An antibody Fv against the YdaS antitoxin

The surface that the binder covered was a patchwork of helices and connecting loops, with charged side chains set among polar and hydrophobic ones. It belonged to the YdaS antitoxin of the YdaST toxin-antitoxin system from Novosphingobium, possibly a single domain of that protein. All structures and binding effects described here were computed rather than measured, and the predictions may be mistaken.

Target sequence: MRMDHQTIITDLGGIRALARKLGHNSHTTVQAWFDRNRIPLDRWEEVLGAAKNEGSALSVSDLLPQELRDAAA

Starting Fv: VH: EVQLVQSGPEVKKPGASIKVSCRASGYTFTTFDITWVRQAPGQGLEWMGWIVPSNGATNSAQKFQGRVTMTTDTSTSTAYMEVRSLRSDDTAVYYCARDNWNYVPFEEADYWGQGTLVTVSS VL: DIVMTQSPLSLPVTLGQPASISCRSSRGLPNSYSRASLNWFQQRPGQSPRRLIHNASIRDSGVPDRFSGSGSRTDFTLKISRVEAEDVGVYYCMQDDDPPYTFGQGTKVEIK

Folding the sequences together gives this model.
Amino acid sequence: MRMDHQTIITDLGGIRALARKLGHNSHTTVQAWFDRNRIPLDRWEEVLGAAKNEGSALSVSDLLPQELRDAAA
Amino acid sequence: EVQLVQSGPEVKKPGASIKVSCRASGYTFTTFDITWVRQAPGQGLEWMGWIVPSNGATNSAQKFQGRVTMTTDTSTSTAYMEVRSLRSDDTAVYYCARDNWNYVPFEEADYWGQGTLVTVSS
Amino acid sequence: DIVMTQSPLSLPVTLGQPASISCRSSRGLPNSYSRASLNWFQQRPGQSPRRLIHNASIRDSGVPDRFSGSGSRTDFTLKISRVEAEDVGVYYCMQDDDPPYTFGQGTKVEIK
């Protein structure tokens, strides 16, 4: 079962707010992540960094698809 | 094995519409997006858009806005792209591809349909 | 829109020799940890495209290790360490960082 990345983006303040936290001048990149329900792997560390800066407990585990989380157990 | 099989070539007049089909097999259709790319004769590749079969979300290049509709039928594992108000410069091979964007790049190759030639001539 | 510009557009090569194709984006592609949303595709004559490289430097499954990608921000390179006859075709870079996604013009690789 895949972690819901739309919910993660919403919890980080929504599309435009997350785009600003990541230093993007345009929200269209994050809009695509939201619509596809998938934050790209090569952006996970910057998203986790932004989350940590605002006191979120978001972790790599929260971004993993359920299949990979289940295999790790 | 993953396969994308597209509908056959078509000849259209300007002003007509075309609906290209892309039947997917060998994987769970709703787990990957479908991307549409076209190629005019002797020219390069041009991204047209993508559709997310699990929720129906789409994105398309602005030059196609208002003329292109992408849909899916999950019961038949088929993606469709319709281009309306055809012009002669829409003559191209139209490809569908299973969008291997980011999430599954660890082990996956991309998969493309064989292409559909659409010729628009008066 | 992000414009992708390839160089050269025509690349005659000798079998067994290296080949190199450049791709430049009109805007920096954000890239943590030496990764960017930059892909390389191969289209052999009469065939559908095939992705060779994703995230600038990661080979897709089944792609021979003679293909490698590198670069960051605005400047990216595809290299073929030893060209084989089956490598004839057109090569495209493509960014998938920000819609609309865009391809370079293509580089036609031919055996001379």

HC and LC mark the binder's heavy and light chains, each numbered sequentially; residues without either prefix belong to the target. In the starting model, HC Asp33 and HC Asp99 formed salt bridges with Arg36, while HC Trp50, HC Val52 and HC Trp101 lay against it. LC Asp97 paired with Arg43, and LC Asp98 hydrogen-bonded to Thr28 and Thr29. Each candidate was made from the incumbent, the best design up to that point, and compared with it.

1. LC P30G with LC N31G, both in CDR-L1, was superior by the score. LC Pro30 had rested against Arg43, and LC Asn31 had lacked a steady partner. The glycines only grazed Arg43, the second also brushing Glu46. Further along, LC Tyr33 lost its packing with Glu45, but LC Ser34 met Asp42, and LC Arg35 gained a salt bridge and a backbone hydrogen bond to that aspartate. Glycine's flexibility probably let the loop settle closer to Asp42. The pair was carried forward in the new incumbent.

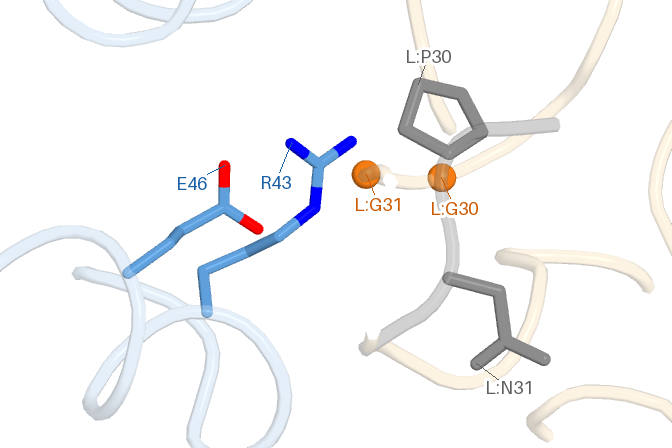
LC P30G and LC N31G near Arg43 and Glu46, with old side chains in gray, new ones in orange and target residues in blue. These views use one predicted model apiece and draw its polar contacts as dashes; the text follows the consensus of the predictions, so the two can differ.

2. The combination of LC R27F and LC N55L was computed to be unfavorable. In CDR-L1, a glancing contact with Ser26 gave way to an equally faint one between the phenylalanine and Asn25. In CDR-L2, leucine pressed against Asp42, which the asparagine had only brushed. Covering a carboxylate with hydrocarbon offers it no hydrogen bond, a possible cost here. Neither mutation was kept.

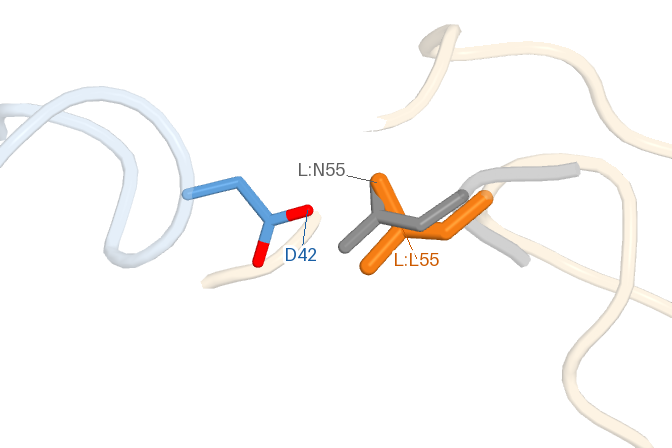
LC N55L beside Asp42.

3. HC V104F with LC S32R left the score about level. The CDR-H3 valine had touched Leu41, whereas phenylalanine also reached Trp44, Leu64, Pro65 and Leu68, a hydrophobic patch suited to an aromatic ring. The CDR-L1 arginine just reached Glu46, where serine had made no steady contact. The contacts did not explain why the wider packing brought no net gain, and the incumbent stayed.

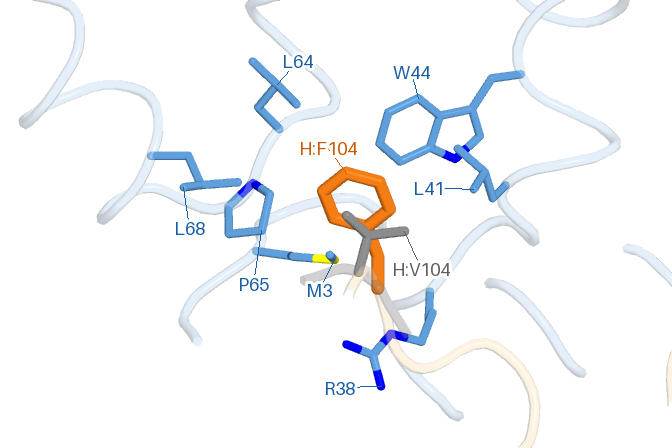
HC V104F among Leu41, Trp44, Leu64, Pro65 and Leu68.

4. A candidate carrying HC N102L and LC G31D was far inferior by the score. HC Asn102 in CDR-H3 had lain against Pro40 and Leu41, and LC Gly31 had skirted Arg43 and Glu46. The variant could not be placed on the target with confidence, so its contacts were unknown. Leucine removed a polar amide, and aspartate introduced a negative charge near Glu46; either might have contributed. Both were discarded.

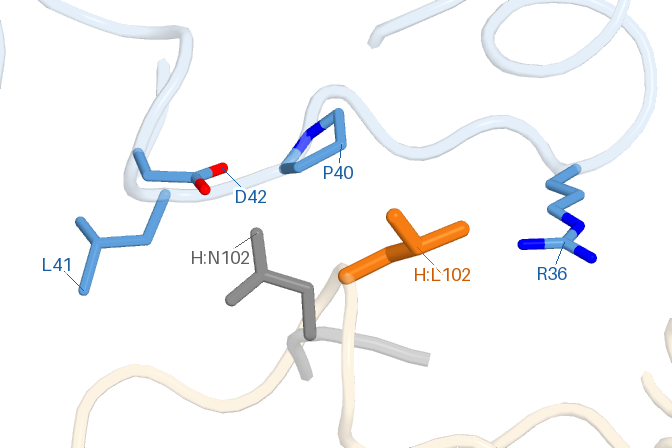
HC N102L near Pro40, Leu41 and Asp42.

5. HC N102S together with LC D98Y was computed to be strongly unfavorable. Serine shortened the side chain that had met Pro40 and Leu41. Tyrosine displaced the CDR-L3 carboxylate that had bonded to Thr28, Thr29 and the Thr29 backbone, a compact set of donors that a bulky ring would probably serve poorly. No reliable binding mode emerged, and the incumbent remained.

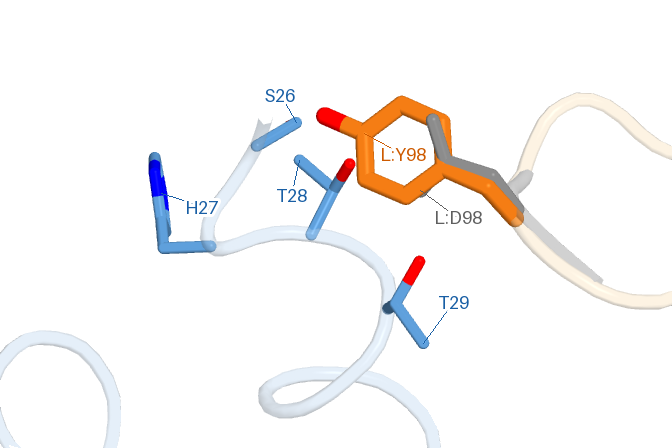
LC D98Y near Thr28 and Thr29, with the variant laid onto the earlier design's pose.

6. Two CDR-L3 mutations, LC P99Y and LC Y101P, gave a candidate far inferior by the score. LC Pro99 had sat against Ala32, and LC Tyr101 had hydrogen-bonded to Arg36. Proline could not supply the tyrosine's hydroxyl, and removing one proline while adding another may have reshaped the loop. With no trustworthy model of the complex, these remained inferences. The pair was dropped.

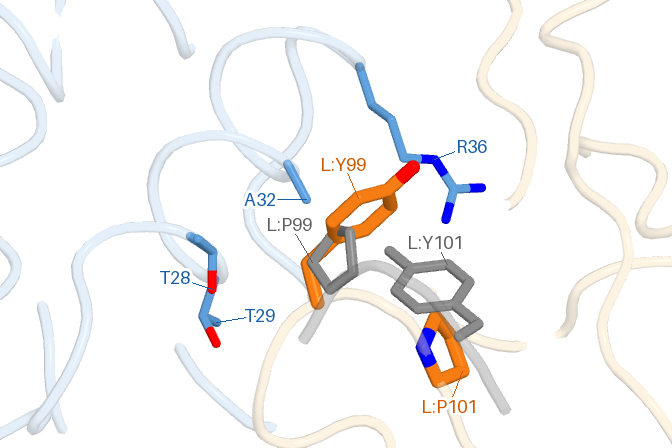
LC P99Y and LC Y101P near Thr29, Ala32 and Arg36.

7. Pairing HC N102F with LC D98T proved highly unfavorable in the computation. A large ring replaced the amide beside Pro40 and Leu41, and a shorter, neutral side chain replaced the carboxylate at Thr28 and Thr29. The binder's placement was again uncertain. Hydrophobic, small and aromatic replacements for HC Asn102 had all accompanied large losses, though always alongside another mutation. The incumbent was unchanged.

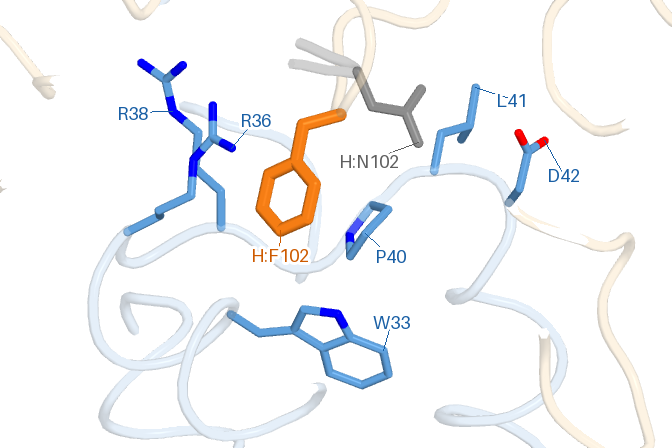
HC N102F near Arg38, Pro40 and Leu41.

8. LC G31E with LC D97L was far inferior by the score. The CDR-L3 leucine kept the backbone hydrogen bond to Thr29 but forfeited the aspartate's salt bridge with Arg43. Glutamate found no steady partner where glycine had brushed Arg43 and Glu46, and LC Ser34 and LC Arg35 lost contacts with Asp42. HC Asp33 gained packing against Arg36, apparently too little to offset the weakened light-chain contacts. Neither mutation was retained.

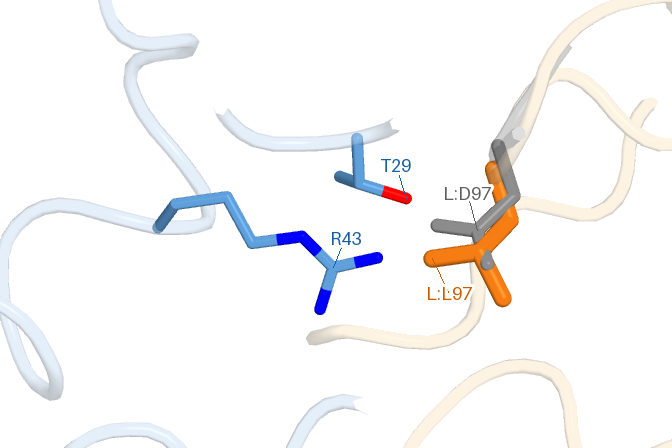
LC D97L beside Thr29 and Arg43.

9. HC D99Q combined with LC D98L was computed to be very unfavorable. Glutamine removed the CDR-H3 charge that had paired with Arg36, while leucine's side chain could accept none of the hydrogen bonds from Thr28 and Thr29. No dependable complex was predicted. Both aspartates were plausible anchors, but their contributions could not be separated, and the incumbent stood.

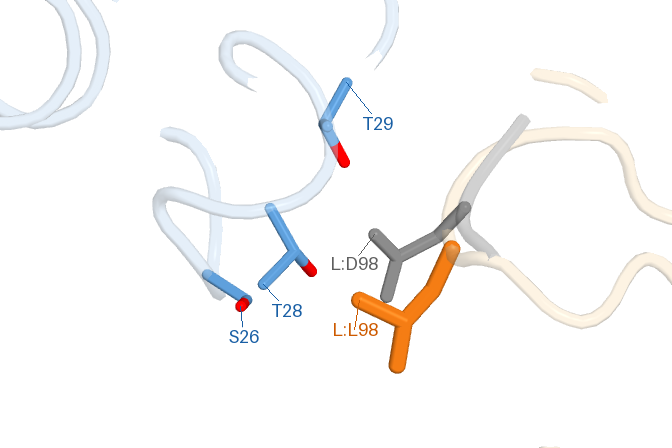
LC D98L near Ser26, Thr28 and Thr29.

10. The CDR-L1 mutations LC S32R and LC S37R made a candidate far superior by the score. Neither serine had held a steady contact. In a shifted pose, LC Arg37 formed a salt bridge with Asp42 and lay against Asp42 and Arg43. LC Arg32 hydrogen-bonded to the Lys21 backbone, made a main-chain bond with Leu22 and covered Gly23. LC Gly28 and LC Arg35 gained backbone bonds to Asn25 and Arg43, and LC Ser34 met Arg43, while HC Trp50 left Ala32 and Asp35, and HC Ala57 left Asp35. Since LC S32R had brought no net gain in candidate 3, the new charge pair may have helped seat the loop, although neither mutation was tested alone. This candidate became the incumbent.

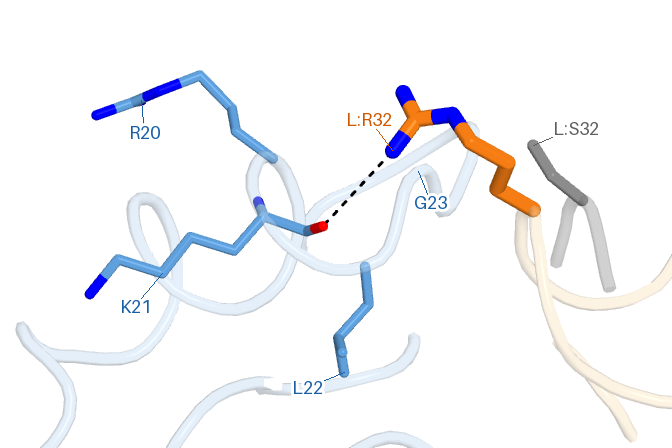
LC S32R near Lys21, Leu22 and Gly23, with the old binder laid onto the new pose.

11. LC R37S with LC Y101P was far inferior by the score. Returning to serine removed the side chain paired with Asp42, and proline removed the hydroxyl bonded to Arg36. The prediction settled on no convincing arrangement. Because LC Y101P had also appeared in the large loss of candidate 6, this result could not establish the arginine's worth. Both mutations were set aside.

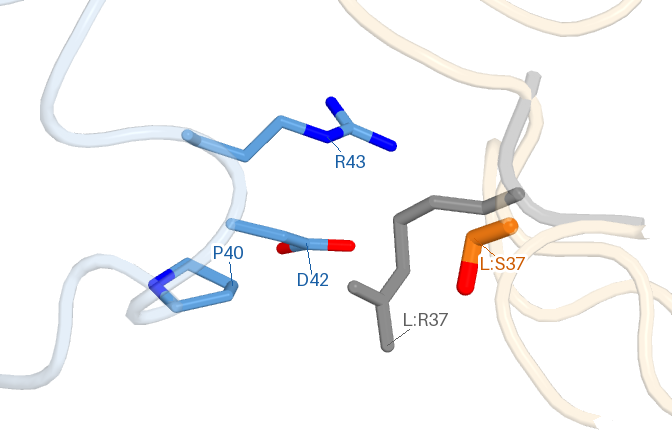
LC R37S near Pro40, Asp42 and Arg43.

12. HC T31S and HC N55L were together computed to be roughly neutral. In CDR-H1, threonine's backbone hydrogen bond to Arg38 gave way to light contact between serine and both Arg38 and Glu67. In CDR-H2, a hydrogen bond to the Asp35 backbone was exchanged for leucine packing against Arg36, and elsewhere HC Tyr103 met Asp42. The new packing may have balanced the lost bonds. The incumbent was retained.

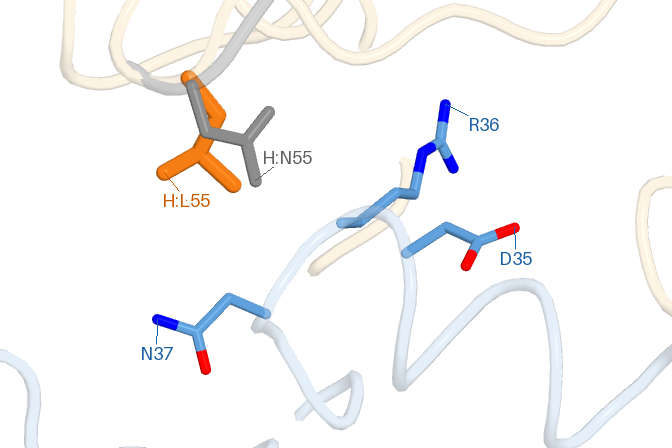
HC N55L near Asp35, Arg36 and Asn37.

13. By the score, HC D33V with LC R32E was markedly inferior. The CDR-H1 aspartate had formed salt bridges with Arg36 and Arg38, whereas valine merely leaned on Arg36. Glutamate lost the arginine's bonds to Lys21 and Leu22 and only skimmed Leu22 and Gly23; a carboxylate is a poor partner for backbone carbonyls. New contacts of HC Trp101 with Ala32 and HC Pro105 with Leu68 evidently did not compensate, and the pair was rejected.

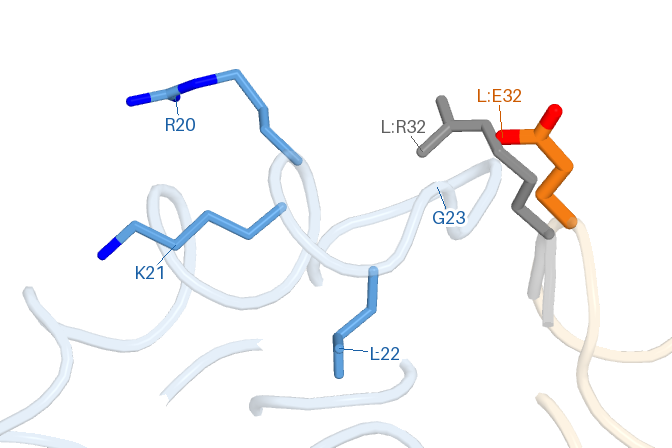
LC R32E near Lys21, Leu22 and Gly23.

14. LC G31S with LC S34G was computed to be unfavorable. LC Gly31 had made a backbone hydrogen bond to His24; serine instead rested on His24 and bonded to Glu46. LC Ser34 had bonded to Glu46 and lain against Arg43, both of which glycine scarcely reached. Moving the hydroxyl along the loop thus preserved a bond to Glu46, but seemingly at the expense of the neighboring fit. The incumbent held.

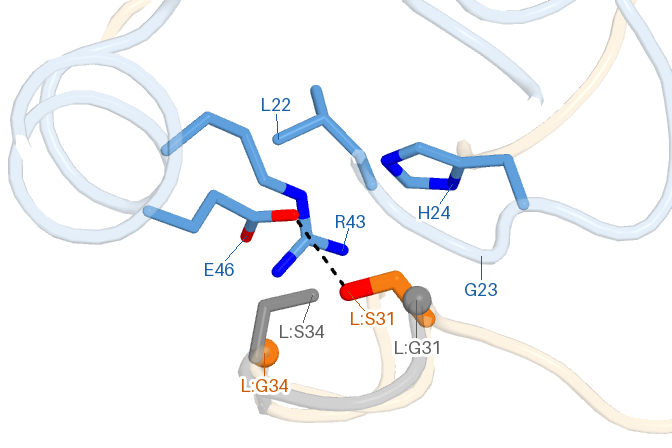
LC G31S and LC S34G near His24, Arg43 and Glu46.

15. HC T31A with LC R32Y was about equal to the incumbent by the score. Alanine preserved the backbone hydrogen bond to Arg38. Tyrosine lost the bond to Lys21 but kept the main-chain bond with Leu22 and lay across Leu22 and Gly23, while HC Tyr103 gained contact with Asp42. This suggested that LC position 32 did not require a positive charge. The mutations were not adopted.

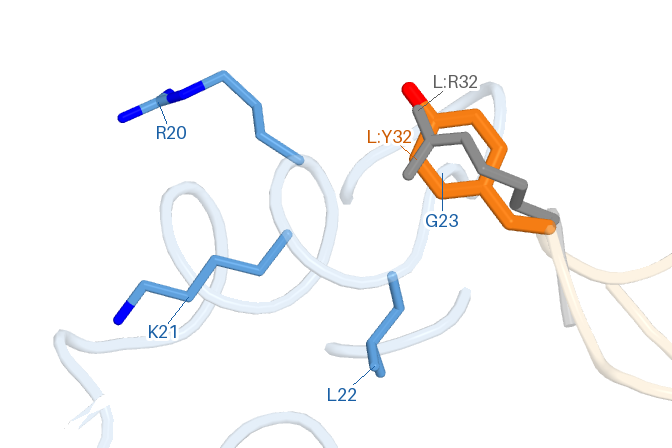
LC R32Y near Lys21, Leu22 and Gly23.

The best design overall was candidate 10, carrying LC P30G, N31G, S32R and S37R, all in CDR-L1. It was far superior to the starting Fv by the score, and its interface was predicted with moderate confidence.

Final Fv: VH: EVQLVQSGPEVKKPGASIKVSCRASGYTFTTFDITWVRQAPGQGLEWMGWIVPSNGATNSAQKFQGRVTMTTDTSTSTAYMEVRSLRSDDTAVYYCARDNWNYVPFEEADYWGQGTLVTVSS VL: DIVMTQSPLSLPVTLGQPASISCRSSRGLGGRYSRARLNWFQQRPGQSPRRLIHNASIRDSGVPDRFSGSGSRTDFTLKISRVEAEDVGVYYCMQDDDPPYTFGQGTKVEIK

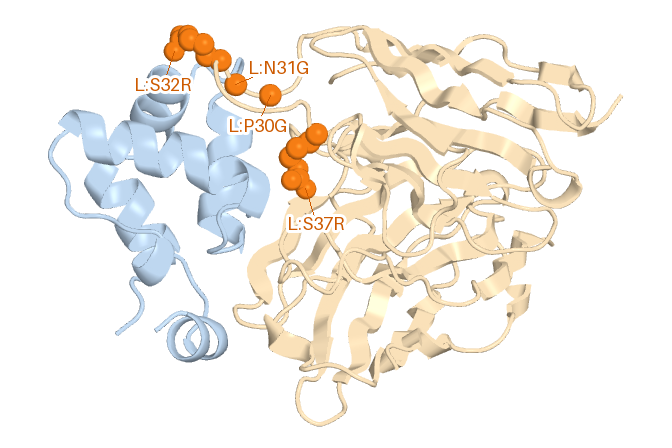
The whole final complex, with the target in pale blue, the binder in pale orange and side chains that differ from the start as orange spheres.

Because the mutations came in pairs, the preferences of single positions remained inferences. The predictions favored acidic side chains opposite the target's arginines: HC Asp33 at Arg36 and Arg38, HC Asp99 at Arg36, and LC Asp97 at Arg43. They also favored keeping LC Asp98 as an acceptor for Thr28 and Thr29, LC Tyr101 bonded to Arg36, and HC Asn102 beside Pro40. HC Trp50, HC Val52 and HC Trp101 supplied packing around Arg36 and were never varied.

In CDR-L1, the predictions favored glycines at LC positions 30 and 31, serine at 34 facing Glu46, and arginine at 37 facing Asp42. LC position 32 accommodated arginine or tyrosine, each bonding through its main chain to Leu22. Small residues at HC position 31 were tolerated, while broader hydrophobic contact from HC position 104 showed no net benefit. The changes to avoid, by these predictions, were neutralizing the interface aspartates, placing acids at LC positions 31 or 32, introducing proline at LC position 101, and facing Asp42 with a hydrophobic side chain at LC position 55.